# Tuning a minibinder against Cmr5

We begin with an 85-residue minibinder that lays two helices and their connecting loop against a largely helical surface. That surface belongs to our target, the CRISPR type III-B/RAMP module-associated protein Cmr5 from Thermosipho.

Starting design: SDKEKDIKEALKLAKKLGKSGKLSQSEVIGVIKVLKDFDFDEDDIKGLDDDDKKLYKAIMKLIKAVKSGDKKAIEKAYDEFLDLD

Target: MKNLEASINKTSFEIAEYLENENNINKMLGVLSNYGVYALWIFSKKILKDEKNKEFWNKIFNGLEELIISFGILDKNDKGLSEKSFEKLSEDLEKVLFFKDVLEKVLVYSRYHVKAMDKGKNGGE

Every structure here is a model, and every verdict on binding is a computed prediction, not a measurement.

The binder's Ala10, Leu13, Val31, Val34 and Leu35 cover a hydrophobic patch formed by the target's Tyr38, Ala39, Ile42 and Phe43. Salt bridges flank it, linking binder Lys16 to target Glu87 and binder Asp37 to target Lys46. This design is the current lead, the one each variant is built from and compared with until something displaces it.

## Val31Ile

Predicted binding after Val31Ile is worse than that of the current lead. In the binder's second helix, Val31 rests against target Tyr38 and Ala39. With isoleucine, the model cannot place the binder reliably, which suggests little room for even one extra carbon. We keep valine.

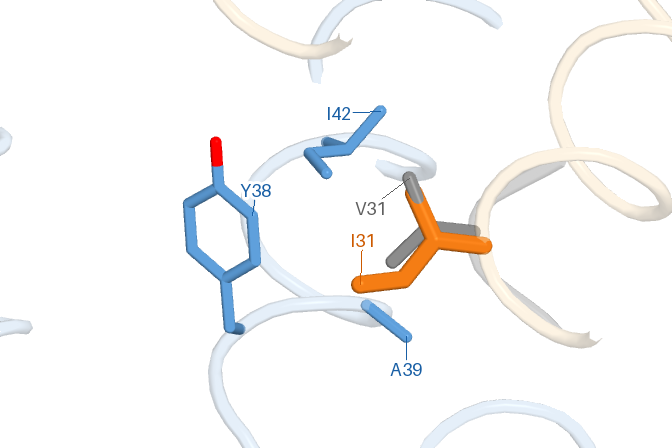
Val31Ile beside target Tyr38, Ala39 and Ile42, with the old side chain gray, the new one orange and target residues blue. Each close-up shows one of several predicted models, with close polar atoms joined by dashes; the text counts only contacts that most of the models share.

## Leu13Lys/Leu17Val/Leu23Phe

The model says Leu13Lys/Leu17Val/Leu23Phe weakens the interface. In the binder's first helix, Leu13 meets target Tyr38 and Glu83, and Leu17 meets target Glu87 and Ser90; the loop's Leu23 only grazes that tyrosine. The variant's placement is uncertain. Putting a charge on the hydrophobic patch may be costly, but we cannot separate the three substitutions.

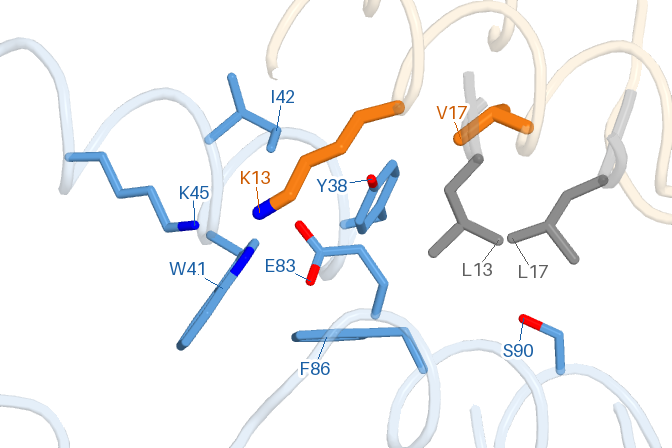
Leu13Lys and Leu17Val overlaid on the earlier pose, near target Tyr38, Glu83, Phe86 and Ser90.

## Val34Ile/Lys36Leu

In this model, Val34Ile/Lys36Leu appears to leave the binder worse at binding. On its second helix, Val34 nestles against target Ile42 and Phe43, while Lys36 has no lasting partner. No dependable arrangement emerges, so crowding at position 34 is only a suspicion.

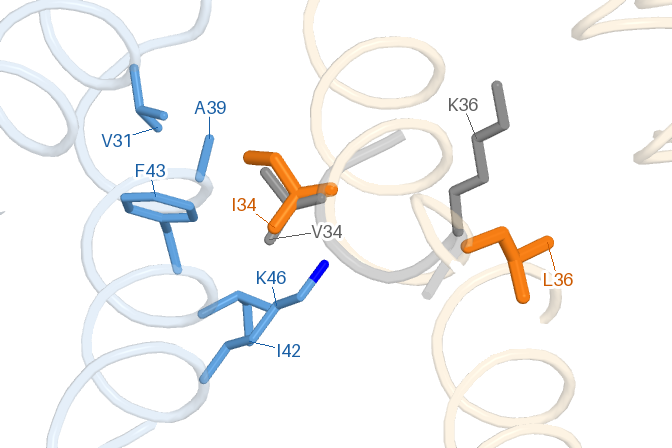
Val34Ile and Lys36Leu with target Ile42, Phe43 and Lys46.

## Leu13Ile/Leu17Ile/Leu35Phe

Against the target, Leu13Ile/Leu17Ile/Leu35Phe is predicted to perform worse than the current lead. All three binder leucines make contact, with Leu35 leaning on target Ile42. Their replacements stay hydrophobic, yet the binder finds no convincing position, hinting that shape matters too.

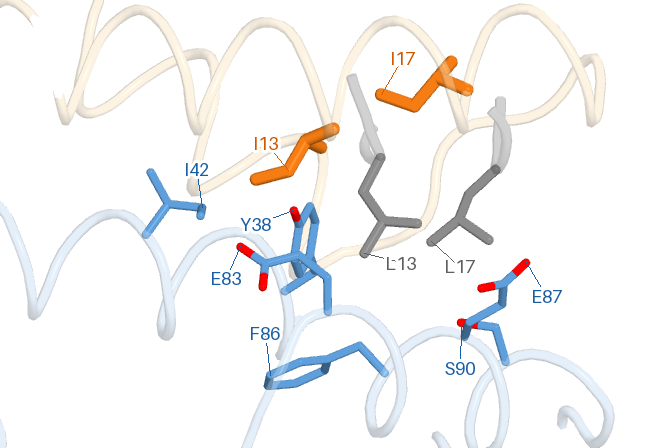
Leu13Ile and Leu17Ile overlaid on the earlier pose, near target Tyr38, Glu83, Glu87 and Ser90.

## Asp6Glu/Ala10Trp/Val34Trp

Computed binding after Asp6Glu/Ala10Trp/Val34Trp is worse than the current lead's. Binder Asp6 is peripheral, but Ala10 and Val34 both touch target Ile42, and the alanine's backbone hydrogen-bonds to target Tyr38. Two tryptophans may overfill this space, although their contacts remain unresolved.

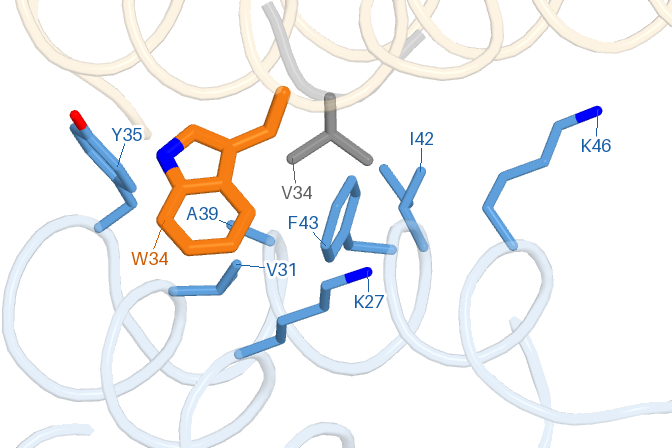
Val34Trp among target Val31, Tyr35, Ile42 and Phe43.

## Leu17Tyr/Gly30Val/Val34Glu

According to the model, Leu17Tyr/Gly30Val/Val34Glu weakens the interface. It enlarges binder position 17, adds a side chain where Gly30 skims target Tyr35, and puts a carboxylate where valine meets target Ile42 and Phe43. Burying that charge could be expensive, but we have no trustworthy geometry to check.

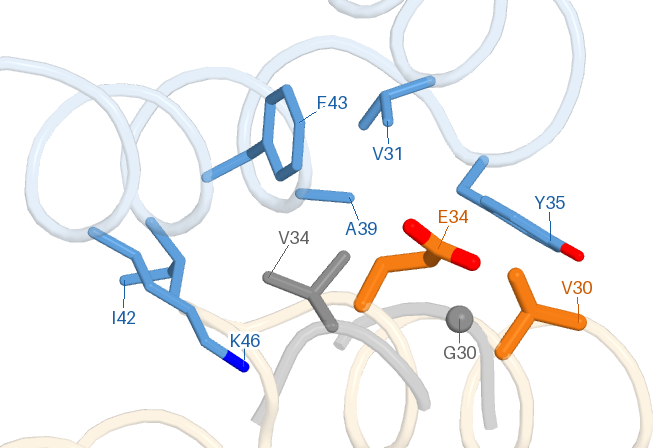
Val34Glu and Gly30Val overlaid on the earlier pose, near target Tyr35, Ile42 and Phe43.

## Glu9Asp/Leu13Ile

In this model, Glu9Asp/Leu13Ile appears to leave the binder no better or worse at binding. Binder Glu9 lies near the like-charged target Glu83, so shortening it might ease repulsion and offset a poorer fit at position 13. With the docking uncertain, contacts cannot explain the tie. We keep the starting design.

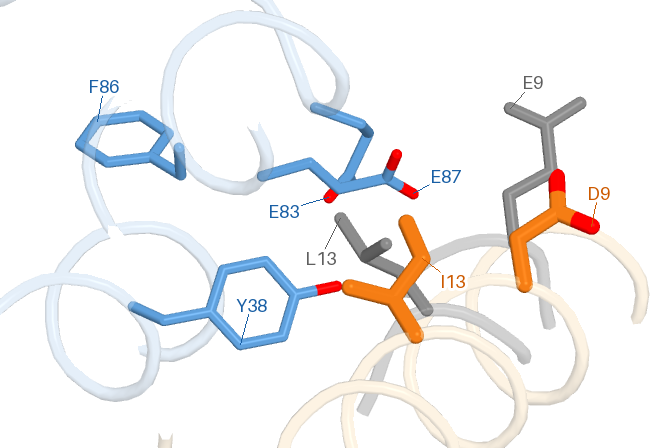
Leu13Ile and Glu9Asp with target Tyr38, Glu83, Phe86 and Glu87.

## Asp6Tyr/Leu17Arg/Glu27Ile

The Asp6Tyr/Leu17Arg/Glu27Ile variant performs worse than the current lead in the prediction. Binder Asp6 and Glu27 only brush the target, whereas Leu17 lies against target Glu87 and Ser90. Arginine could in principle pair with that glutamate, but no reliable complex supports the idea.

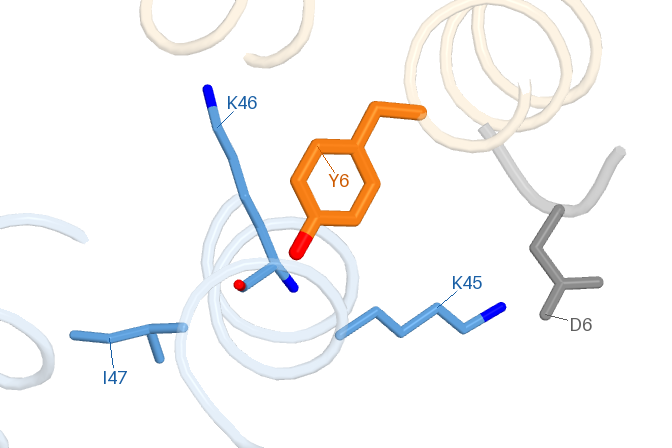
Asp6Tyr overlaid on the earlier pose, near target Lys45, Lys46 and Ile47.

## Val34Phe

Binding after Val34Phe is expected to be worse than the current lead's. The valine's fit against target Ile42 and Phe43 gives way to an ill-defined placement. Here binder position 34 changes alone, and because every larger residue tried there belongs to a poorer variant, we can infer that space is limited.

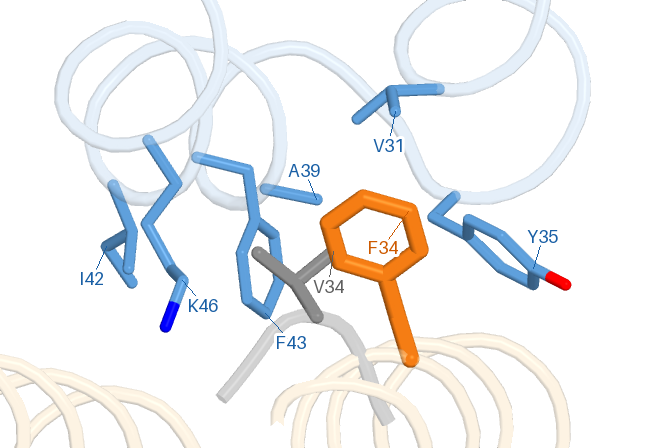
Val34Phe beside target Ala39, Ile42 and Phe43.

## Glu9Arg/Leu17Lys

The model says Glu9Arg/Leu17Lys weakens the interface. These first-helix positions face target Glu83 and Glu87, so positive charges look complementary. Yet the binder settles into no clear orientation. Perhaps attraction cannot repay the loss of leucine's nonpolar surface.

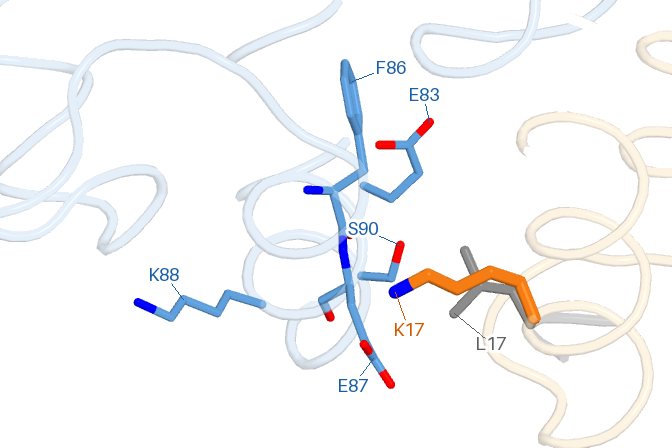
Leu17Lys overlaid on the earlier pose, near target Phe86, Glu87 and Ser90.

## Leu13Phe/Ser20Lys

In this model, Leu13Phe/Ser20Lys appears to leave the binder far better at binding. Its Phe13 keeps leucine's contacts with target Tyr38 and Glu83 and extends to Phe86 and Glu87. Further along the first helix, Lys20 forms a salt bridge to target Glu87, where serine has no steady partner.

The second helix adjusts too: Val34 reaches target Val31, Phe38 meets target Phe43, and Asp39 pairs with target Lys46 as Asp37 stops resting against it. The broader ring and the new charge pair plausibly both help. This variant becomes the current lead.

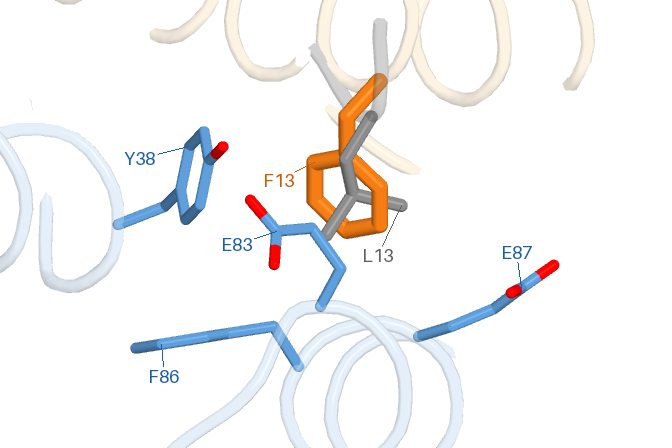
Leu13Phe with target Tyr38, Glu83, Phe86 and Glu87.

## Phe13Leu/Glu27Met/Lys33Glu

Against the target, Phe13Leu/Glu27Met/Lys33Glu is predicted to perform far worse than the current lead. The binder gives up its new ring, changes the marginal Glu27, and reverses the charge of Lys33, which hydrogen-bonds to target Tyr35. Its placement becomes doubtful, and any of these changes could contribute.

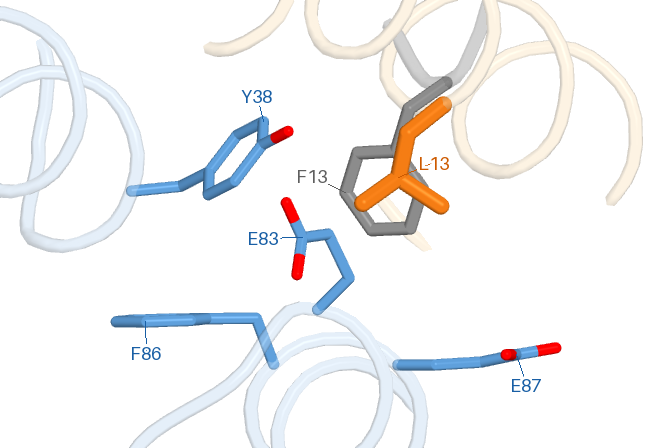
Phe13Leu with target Tyr38, Glu83, Phe86 and Glu87.

## Asp39Ala

Modelled binding after Asp39Ala is worse than the current lead's. In the binder's second helix, Asp39 lies against target Lys46 and forms a salt bridge with it. Alanine, short and uncharged, makes no persistent contact, so this charge pair seems worth keeping.

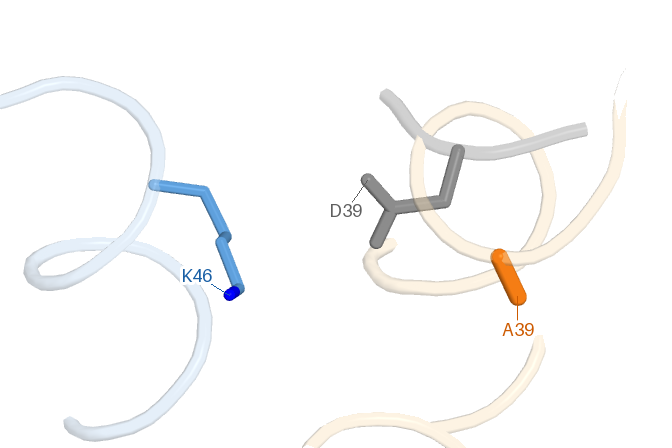
Asp39Ala beside target Lys46.

## Phe13Gln

The model says Phe13Gln greatly weakens the interface. The binder's ring spans target Tyr38, Glu83, Phe86 and Glu87; with flexible, polar glutamine, no credible docking remains. This lone substitution points to a need for broad nonpolar surface here.

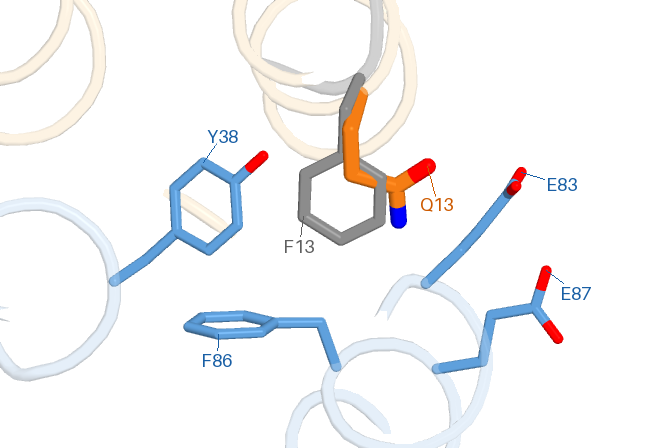
Phe13Gln with target Tyr38, Glu83, Phe86 and Glu87.

## Lys16Leu/Glu27Ser

In this model, Lys16Leu/Glu27Ser appears to leave the binder far worse at binding. Leucine cannot reproduce binder Lys16's salt bridge to target Glu87, while Glu27 only skirts target Tyr35 and Gly36. The missing bridge is the likelier cause, but the substitutions come together and the new geometry is unsettled.

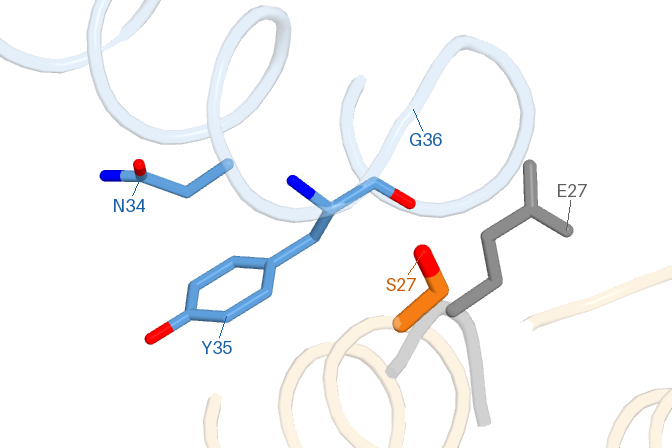
Glu27Ser near target Asn34, Tyr35 and Gly36.

## Gly30Ser/Phe38Arg

The Gly30Ser/Phe38Arg variant is computed to perform far worse than the current lead. Binder Gly30 lightly touches target Tyr35 and Ala39, and binder Phe38 covers target Phe43 and Lys46. Serine may crowd the first site and arginine may repel that lysine, though the model cannot position either with confidence.

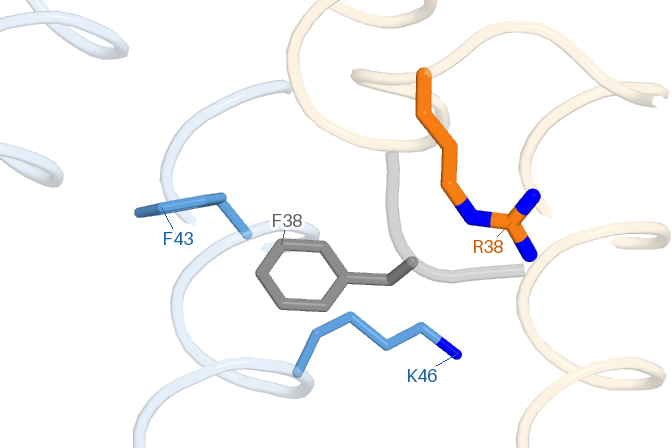
Phe38Arg overlaid on the earlier pose, beside target Phe43 and Lys46.

## Leu17Met

Predicted binding after Leu17Met is far better than the current lead's. Methionine keeps the contact with target Glu87 and adds Phe86. Binder Leu23 now reaches that ring as well, although Val34 loses touch with target Val31.

A flexible, unbranched, nonpolar chain probably suits this spot. The earlier replacements here are branched, aromatic or charged, though none is tested alone. We carry Met17 forward with Phe13 and Lys20.

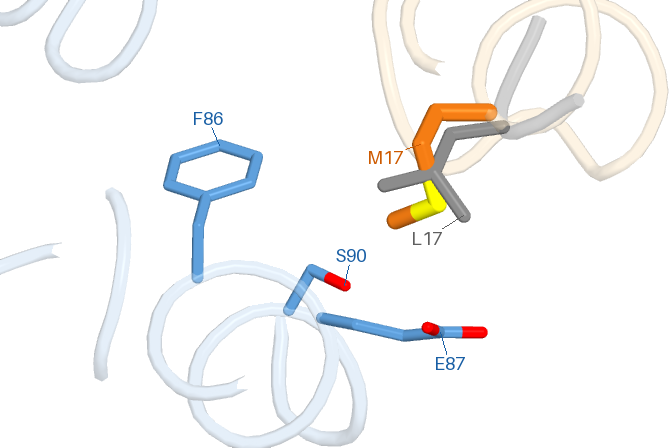
Leu17Met with target Phe86, Glu87 and Ser90.

## Lys16Ala/Lys22Phe/Leu35Tyr

According to the model, Lys16Ala/Lys22Phe/Leu35Tyr sharply weakens the interface. In the binder's loop, Phe22 retains target Ser90 and gains Glu91. But binder Ala16 loses the salt bridge to target Glu87, and binder Tyr35 loses leucine's contact with target Ile42. Those losses apparently outweigh the gain, and the current lead stands.

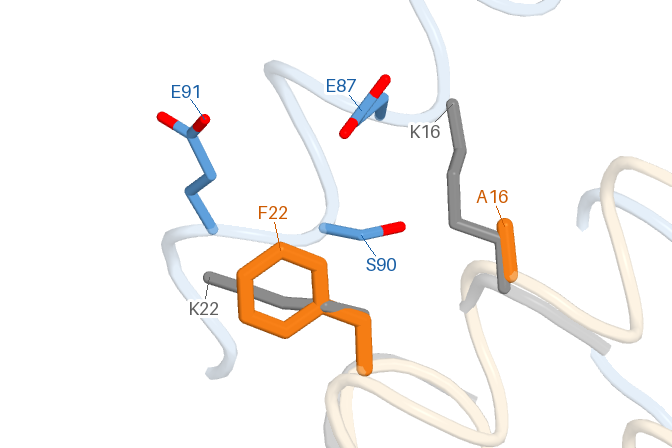
Lys22Phe and Lys16Ala with target Glu87, Ser90 and Glu91.

## Asp6Glu/Lys22Leu/Leu23Phe

In this model, Asp6Glu/Lys22Leu/Leu23Phe appears to leave the binder better at binding. Its Leu22 keeps target Ser90 and adds Glu91, while its Phe23 holds target Tyr38 but lets go of Phe86. Binder position 6 has no stable contact before or after. The loop may fit more closely, though no single substitution can take the credit. We keep all three.

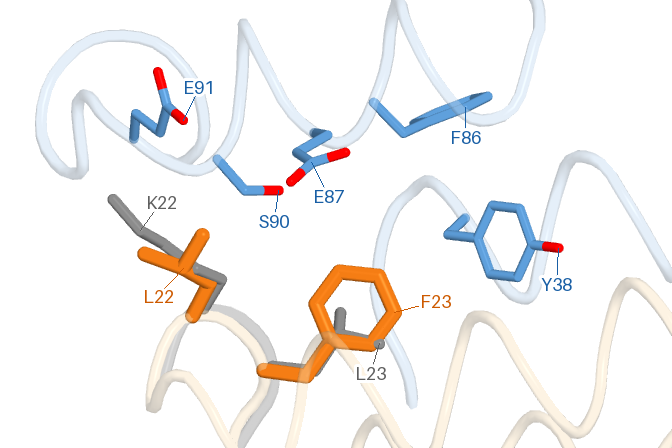
Lys22Leu and Leu23Phe with target Tyr38, Phe86, Ser90 and Glu91.

## What Cmr5 asks of a binder

Our best design carries Asp6Glu/Leu13Phe/Leu17Met/Ser20Lys/Lys22Leu/Leu23Phe. It is predicted to bind far better than the start, through a confidently modelled interface.

Final design: SDKEKEIKEALKFAKKMGKKGLFSQSEVIGVIKVLKDFDFDEDDIKGLDDDDKKLYKAIMKLIKAVKSGDKKAIEKAYDEFLDLD

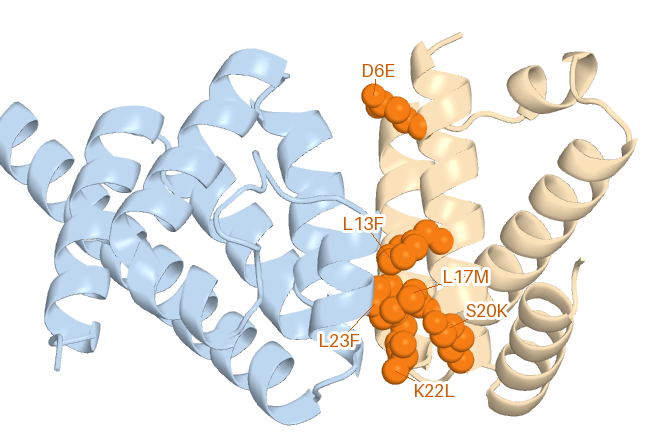
The whole final complex, with the target pale blue, the binder pale orange and side chains that differ from the start as orange spheres.

On the binder's first helix, the predictions favor an aromatic ring at 13, spanning target Tyr38 and Phe86, a pliable methionine at 17, and lysines at 16 and 20 to pair with target Glu87. In the loop, they lean toward hydrophobic residues at 22 and 23, on evidence from combined substitutions.

On the second helix, they favor compact valines at 31 and 34 and leucine at 35 over the target's hydrophobic patch. Around these sit a hydrogen-bond donor at 33 for target Tyr35, phenylalanine at 38 for target Phe43, and an acid at 39 for target Lys46.

They argue against enlarging those valines, making position 13 polar, or giving up the salt bridges. Variants with positive charge at 17 or 38 also fare poorly, though always alongside other changes. On this surface, the model prefers closely fitted nonpolar side chains in the middle and charge pairs at the edges.